User: Which surface of the Phage ABA sandwich domain-containing protein, from Bacteria, does this 94-residue minibinder cover?
Target: MSYDVHIVRTDNWWDADQDPITKDEVDVLIASDAELNWSATDWTDMSDEQGNVIRYFSIAWKGEPFCWWYRHEIRCVWPGEDRLAKMVAIAKVLRARVVGDEGEEYR
Starting binder: MKKKKLSKERKKALLRVIRLRIRIMRRYFDNDDSLDKIYEKFAELAKKPHSPEDKKFLDEQLEKVFDAFQERYEFEKALAKRRKKKKKKKKKKR

Structure prediction before any mutation:
């Protein structure tokens, strides 16, 4: 299982539902950033406990797969230095913070 | 004794325990052969005296993290299967 980095508004990434980043906010972000696009080809559907289908929406950066919006947060497999800097920039636009799985904050 | 709510400072201290458990959980999902040693460390940490309020907070937080990791594990499998099917479909068109 990957080590992931999260864009969230809460102190702990697992509490993202308490102050969610909404899809509408991400739509606005992507519309305002020429480097970002929703990917039509990398989505993946998951089921919740009630059987409802919930989609991982894929975000591309400069035409390459980059990160995911799902439910309340944006999440990325450990992105490396350049992609981490882009995550921090996105978080600033969303008034959010970047944290790793183990609680490390990136600024 | 009266029931106490956890202070912000106490919650911060408990987060150090949670971060250690996150490392243990990630290694569990990686099928790490040292999982028995990780469980021994967790059992030793669980012997530390915690108030009922501390235990409730830890359990609630760790359940959320575990559920999130279980979901990520399933997502990674679903994504890999979807990408594999796309490669097969593209190969057949050629």
């Amino acid at each position: 299982m990957s080590y992931d980095v999260h864009i969230v508004r809460t102190d702990n990434w697992w509490d993202a539902d308490q102050d969610p980043i909404t899809k509408d906010e991400v739509d606005v972000l992507i519309a305002s950033d020429a480097e970002l696009n929703w990917s039509a080809t990398d989505w993946t559907d998951m089921s919740d406990e009630q059987g409802n289908v919930i989609r991982y929406f894929s975000i591309a950066w400069k035409g390459e797969p980059f990160c995911w919006w799902y439910r309340h947060e944006i999440r990325c497999v450990w992105p490396g230095e350049d992609r981490l800097a882009k995550m921090v920039a996105i978080a600033k636009v969303l008034r959010a913070r970047v944290v790793g799985d183990e609680g490390e904050e990136y600024r | 004794m009266k029931k106490k709510k956890l202070s912000k400072e106490r919650k911060k201290a408990l987060l150090r325990v949670i971060r250690l458990r996150i490392r243990i959980m990630r290694r569990y999902f990686d099928n790490d052969d040292s999982l028995d040693k990780i469980y021994e460390k967790f059992a030793e940490l669980a012997k530390k005296p915690h108030s009922p309020e501390d235990k409730k907070f830890l359990d609630e937080q760790l359940e959320k993290v575990f559920d999130a990791f279980q979901e990520r594990y399933e997502f990674e499998k679903a994504l890999a299967k979807r990408r594999k099917k796309k490669k097969k479909k593209k190969k057949k068109k050629r």

Reply: It covers an aromatic strand face and the loops beside it. On the target, W43, T44, M46, Y56, W68 and Y70 form a largely greasy patch, W13 and W14 stand on one loop, and D4, D15, D42, D101 and E102 add negative charge. The binder answers with helices 1 and 3. I18 and I22 meet W14, R23 and R26 pair with the acids, F29 meets M1, R72 bridges D4 and D101, and F75 and L79 fill the greasy patch. All of this, structures and binding outcomes alike, comes from a structure prediction model; none of it is measured.

User: Assess whether the D30A, F75V, L79E variant is likely to gain or lose affinity for the target.

Reply: Likely to lose affinity, and the predicted drop is large. In the starting design, the loop residue D30 hydrogen-bonds to the backbone of M1, while on helix 3 F75 sits against T44, M46, Y56 and W68, and L79 against W68. The variant has no reliably modelled pose, so its new contacts can't be read. A likely reason is that valine fills less of the greasy patch and glutamate brings charge into it, but the three mutations aren't separated. The starting design remains the running best.

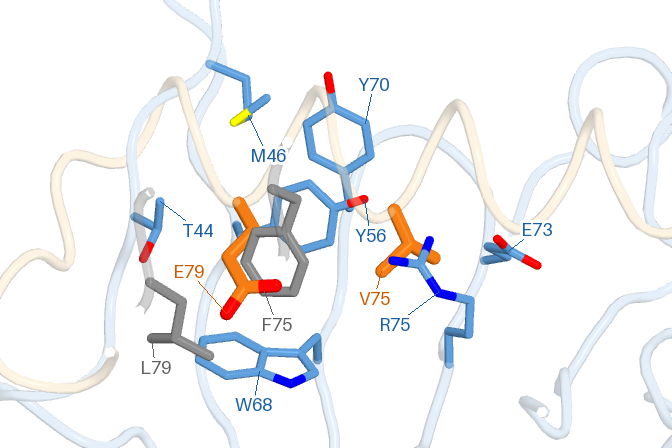
F75V and L79E, with the old side chains in gray, the new ones in orange and target residues T44, M46, Y56, W68, Y70, E73 and R75 in blue, the variant being laid onto the earlier pose. Throughout, dashed lines are the polar contacts of just the one model drawn; the text follows the consensus of the predictions, so the two can differ.

User: I would appreciate it if you could let me know whether the K91G, K92R substitution tends to improve or spoil binding to the target.

Reply: It tends to improve it, by prediction. Both residues lie near the end of helix 3 and touch nothing on the target, before or after. The one recorded change is elsewhere: R26 no longer rests on M1. That doesn't explain a gain, so the cause stays open. Both mutations carry forward into the running best.

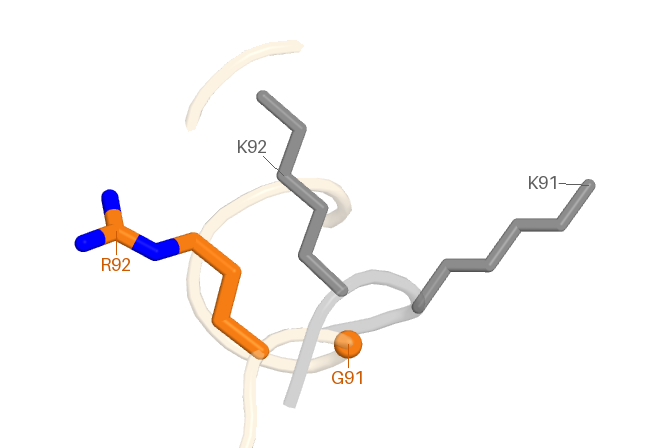
K91G and K92R near the end of helix 3, with no target residue close enough to be drawn.

User: Choose one label for the variant with R26F, Q61V and E74Y: beneficial, detrimental, or neutral.

Reply: Neutral, as predicted. On helix 1, R26 has salt bridges to D101 and E102; F26 gives those up but lies against M1, S2, Y3 and D101. On helix 3, Q61 trades a hydrogen bond to W14 for V61's greasy contact with the same ring, and residue 74 only grazes M46 either way. Perhaps the new nonpolar contacts offset the lost polar ones. The running best is unchanged.

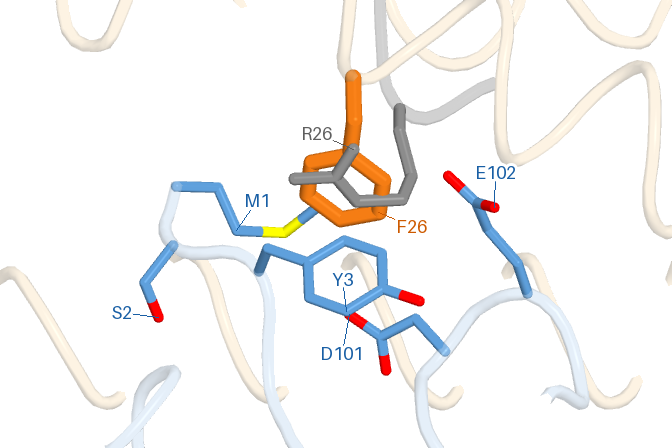
R26F beside target residues M1, S2, Y3, D101 and E102.

User: Is this binder improved by R19F, L58I and F69L together?

Reply: It appears not; predicted binding worsens. F19 keeps R19's contacts with E102 and G103 and adds W14, but it has no positive charge to offer E102. On helix 3, F69 touches M1, W13 and D101, whereas L69 keeps only M1. L58 has no target contact. The smaller, non-aromatic side chain at 69 may be part of the cost, though the mutations can't be told apart here. The running best stays as it was.

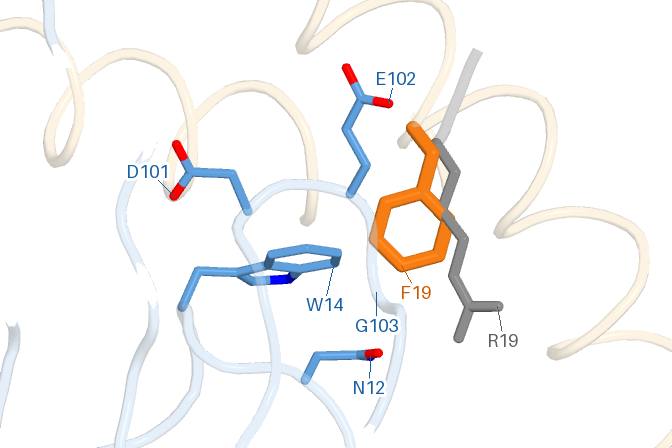
R19F beside target residues N12, W14, D101, E102 and G103.

User: Assess whether the Q61N, D67K, K93R variant is likely to gain or lose affinity for the target.

Reply: Likely to gain affinity, according to the model. All three changes fall in or just after helix 3. N61 keeps Q61's hydrogen bond to W14 and also lies against the ring. K67 comes loosely near E49, where D67 had no contact, and swapping a negative charge for a positive one plausibly suits that acid. K93R touches nothing. Which mutation matters most is unresolved. All three join K91G and K92R in the running best.

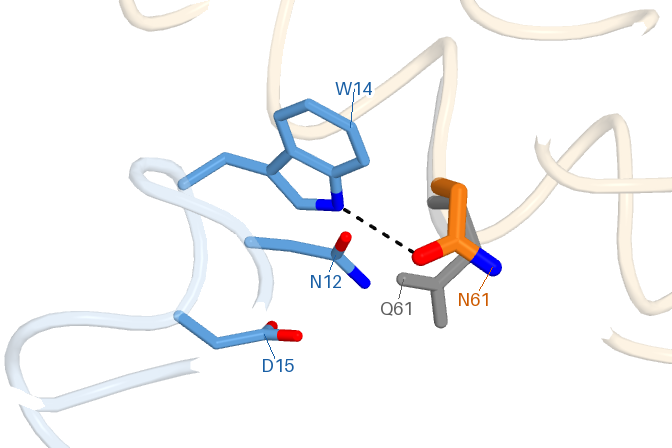
Q61N beside target residues N12, W14 and D15.

User: I would appreciate it if you could let me know whether the I38T, K86G substitution tends to improve or spoil binding to the target.

Reply: It tends to spoil it, the model predicts. K86, late in helix 3, hydrogen-bonds to T41, both side chain and backbone, and glycine has no side chain to do so. I38, on helix 2, never meets the target, so a threonine there could matter only indirectly, perhaps by putting a polar group in the binder's own packing. I22 also loses E102. The pair leaves the blame open, and the running best holds.

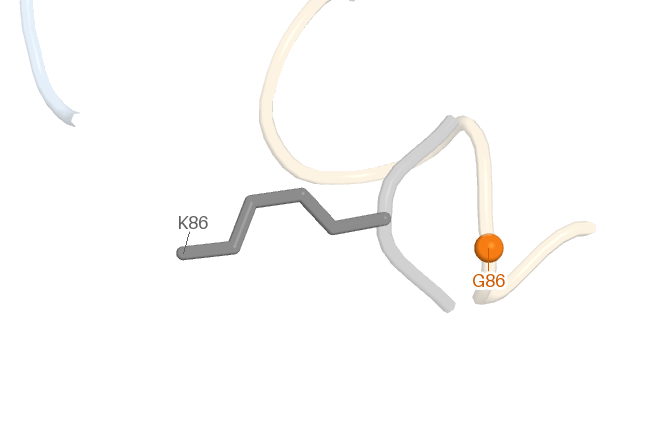
K86G, with the old binder laid onto the new pose and no target residue close enough to be drawn.

User: Choose one label for the variant with K3Y, F29Y and K47A: beneficial, detrimental, or neutral.

Reply: Detrimental, by prediction. Loop residue 29 rests on M1 as either phenylalanine or tyrosine, and positions 3 and 47 are clear of the target throughout. The recorded loss is R26's salt bridge with E102. The contacts don't show which mutation causes it. The running best is kept.

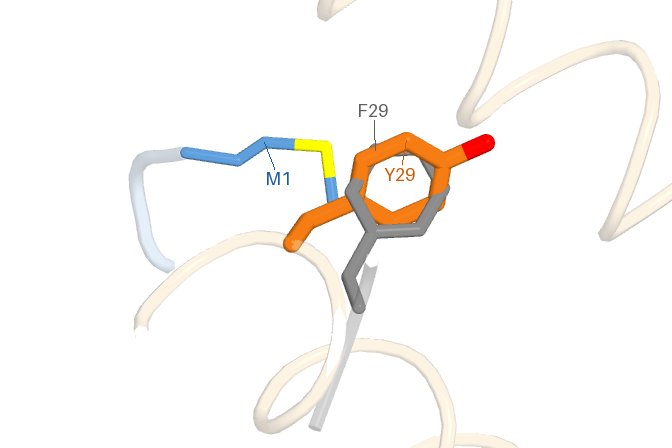
F29Y beside target residue M1.

User: Is this binder improved by F29Y with D30P?

Reply: It appears not; binding is predicted to worsen greatly. Y29 loses M1. Residue 30, the next one in the loop, has no steady contact in the running best and none as proline. Helix 1 suffers too: I22 leaves W14 and E102, and R23 loses its salt bridge with E102. Proline restricts the backbone, so it may disturb how the loop holds helix 1, but F29Y came with it. Neither mutation is kept.

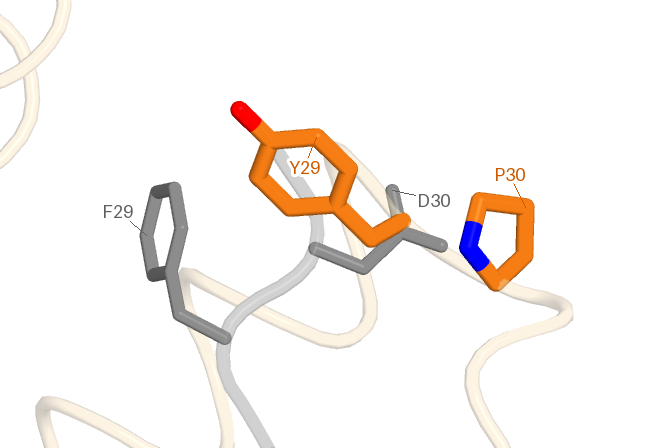
F29Y and D30P, with the old binder laid onto the new pose and no target residue close enough to be drawn.

User: Assess whether the R27L, K89G, K90R variant is likely to gain or lose affinity for the target.

Reply: Likely neither; affinity probably holds, in the model's view. R27 on helix 1 and K89 and K90 late in helix 3 have no steady target contact, before or after, which fits the flat result. The running best is unchanged.

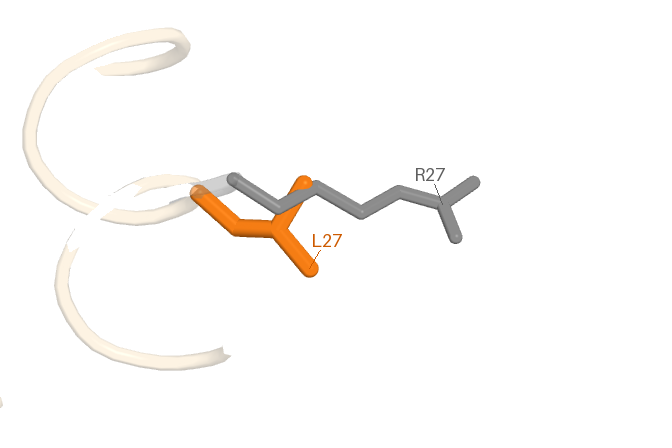
R27L on helix 1, with no target residue close enough to be drawn.

User: I would appreciate it if you could let me know whether the R19K, F29Y substitution tends to improve or spoil binding to the target.

Reply: It tends to spoil it, again by prediction. R19 lies against E102 and G103, and K19 only grazes them. Lysine keeps the charge, but its slimmer end may cover less of this loop. Y29 still meets M1. The two effects aren't separated, and the running best stands.

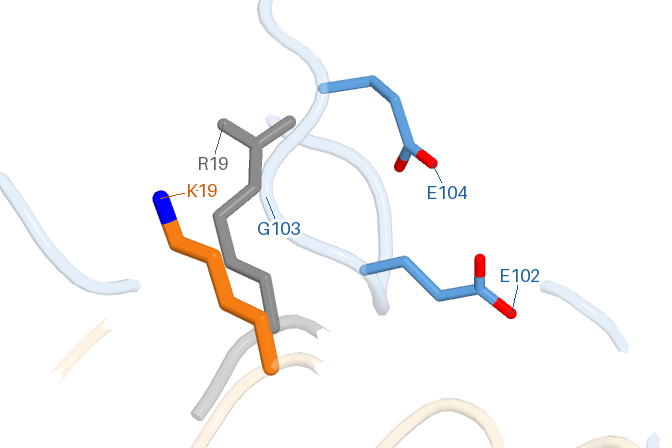
R19K beside target residues E102, G103 and E104.

User: Choose one label for the variant with I22T, F29Y and R82Q: beneficial, detrimental, or neutral.

Reply: Detrimental, and strongly so in the prediction. I22, on helix 1, packs against W14 and E102; T22 merely brushes D101. On helix 3, R82 hydrogen-bonds to the backbone of T41 and W43 and lies on W43, while Q82 keeps only the W43 backbone bond. Y29 holds M1, and R26 loses its salt bridge with E102. Losing a greasy partner for W14 is a plausible cause, unproven in a triple change. The running best remains.

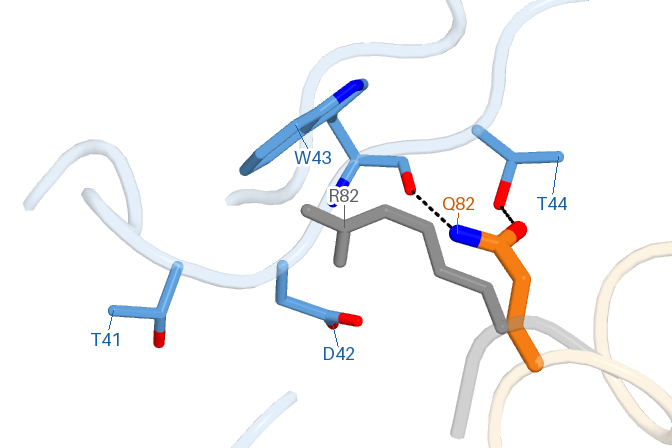
R82Q beside target residues T41, D42, W43 and T44.

User: Is this binder improved by R27L and E74R?

Reply: It appears not; nothing much changes in the prediction. Position 27 is free of the target either way, and position 74 on helix 3 grazes M46 as glutamate or arginine. R26 no longer rests on D101, and E76 now sits near D4, a like charge. These shifts are evidently small in effect or cancel out. The running best is retained.

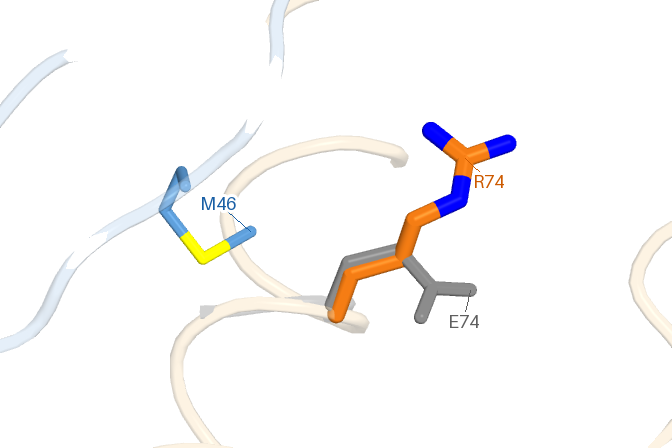
E74R beside target residue M46.

User: Assess whether the D30P, K89G, K90R variant is likely to gain or lose affinity for the target.

Reply: Likely to lose affinity, with a large predicted drop. None of the three positions has a steady target contact, yet helix 1 rearranges: I22 leaves W14, R23 loses E102, L14 moves onto W14, and K11 ends up near R97, a like charge. Since K89G and K90R were harmless alongside R27L, suspicion falls on the rigid proline in the loop. The running best keeps D30.

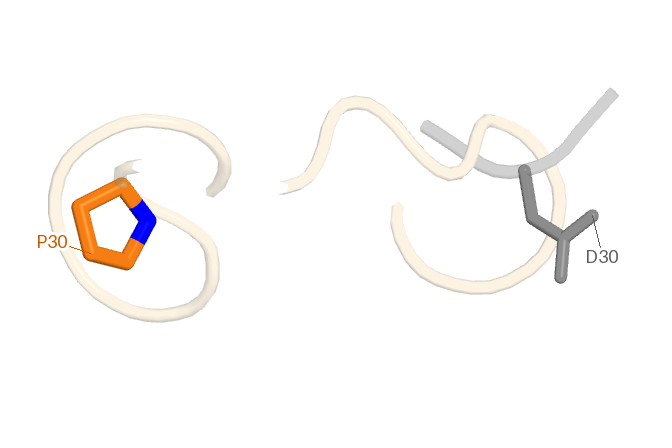
D30P in the loop after helix 1, with the old binder laid onto the new pose and no target residue close enough to be drawn.

User: I would appreciate it if you could let me know whether the F29Y, K89G, K90R substitution tends to improve or spoil binding to the target.

Reply: It tends to spoil it, the prediction says. The same helix 3 pair appears again, so F29Y is the likelier cause. Y29 still touches M1, and L15 even gains W14, so the contacts don't account for the loss. Tyrosine's added polar hydroxyl may simply suit this spot less well. The running best keeps F29.

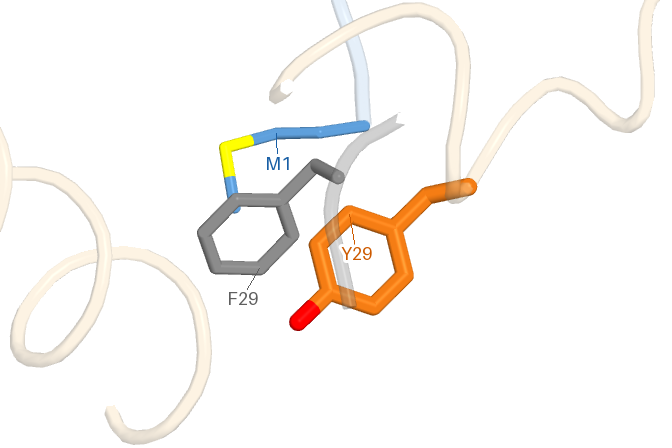
F29Y beside target residue M1, with the old binder laid onto the new pose.

User: Choose one label for the variant with R82A and K86G: beneficial, detrimental, or neutral.

Reply: Neutral, by prediction, despite what disappears. R82's bonds to the backbone of T41 and W43, K86's bonds to T41, and R83's salt bridge with D42 all go. These polar contacts at the end of helix 3 probably add little. It also makes K86G a less likely culprit in the earlier pairing with I38T. The running best is unchanged.

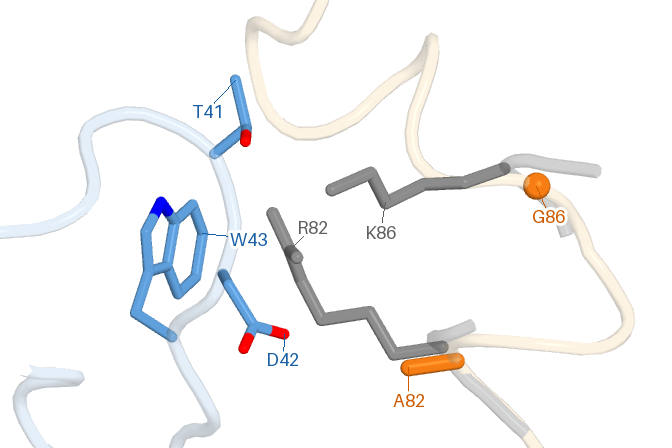
R82A and K86G beside target residues T41, D42 and W43.

User: Is this binder improved by R72Y and R82L?

Reply: It appears not; binding is predicted to worsen greatly. R72, mid-helix 3, has salt bridges to D4 and D101 and a hydrogen bond to the backbone of S2. Y72 turns to H6, W13 and R75 and bonds to E73, losing both acids. L82 only grazes D42, but R82A was tolerated, so the missing positive charge at 72 is the likelier problem. The running best keeps both arginines.

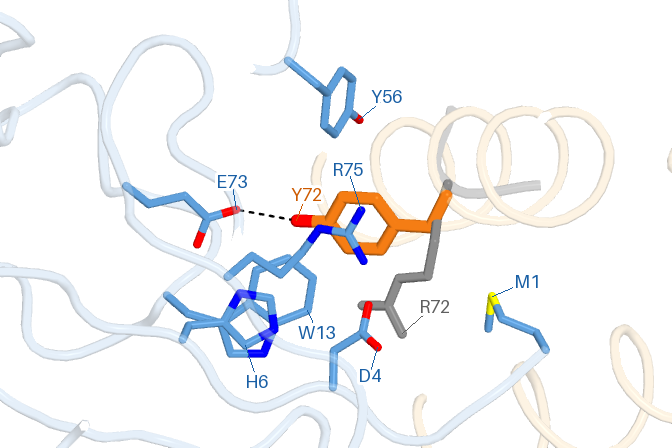
R72Y beside target residues M1, D4, H6, W13, Y56, E73 and R75.

User: Which design stands best overall?

Reply: The one carrying Q61N, D67K, K91G, K92R and K93R, predicted to bind better than the start.
Best design: MKKKKLSKERKKALLRVIRLRIRIMRRYFDNDDSLDKIYEKFAELAKKPHSPEDKKFLDENLEKVFKAFQERYEFEKALAKRRKKKKKKKGRRR

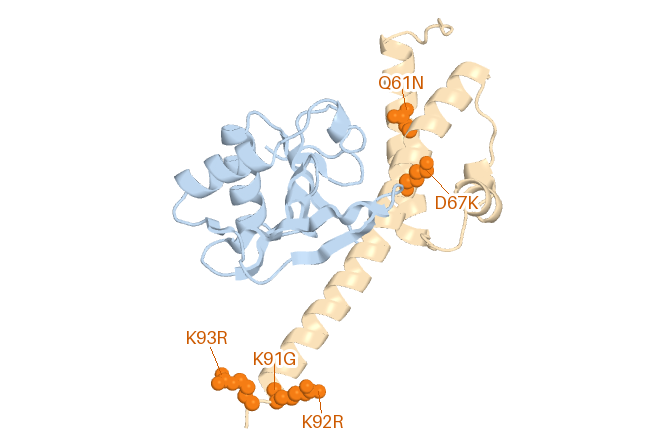
The whole complex, with the target in pale blue, the binder in pale orange and the side chains that differ from the start as orange spheres.

User: So what does this target want from a binder?

Reply: The predictions favor greasy side chains facing its aromatics: isoleucine at 22 against W14, and phenylalanine at 75 and leucine at 79 against the strand patch. The evidence there comes from combined mutations, so it is suggestive only. F69 may likewise help at W13. Asparagine at 61 suits W14 in the best design, though valine was tolerated in a mixed variant.

Opposite the acids, arginine at 72 looks most valuable, facing D4 and D101. Arginine at 19 seems preferable to lysine or phenylalanine, with the same caution, while R26 could become phenylalanine in company without a predicted loss. R82 and K86 look expendable together.

In the loop, keep phenylalanine at 29, since every variant with tyrosine there is predicted to do worse, and avoid proline at 30. Avoid, too, a polar residue at 22 or an acid at 79. Finally, a position without target contact isn't automatically free: 27, 89 and 90 tolerate change, but 30 apparently does not, and 38 is suspect.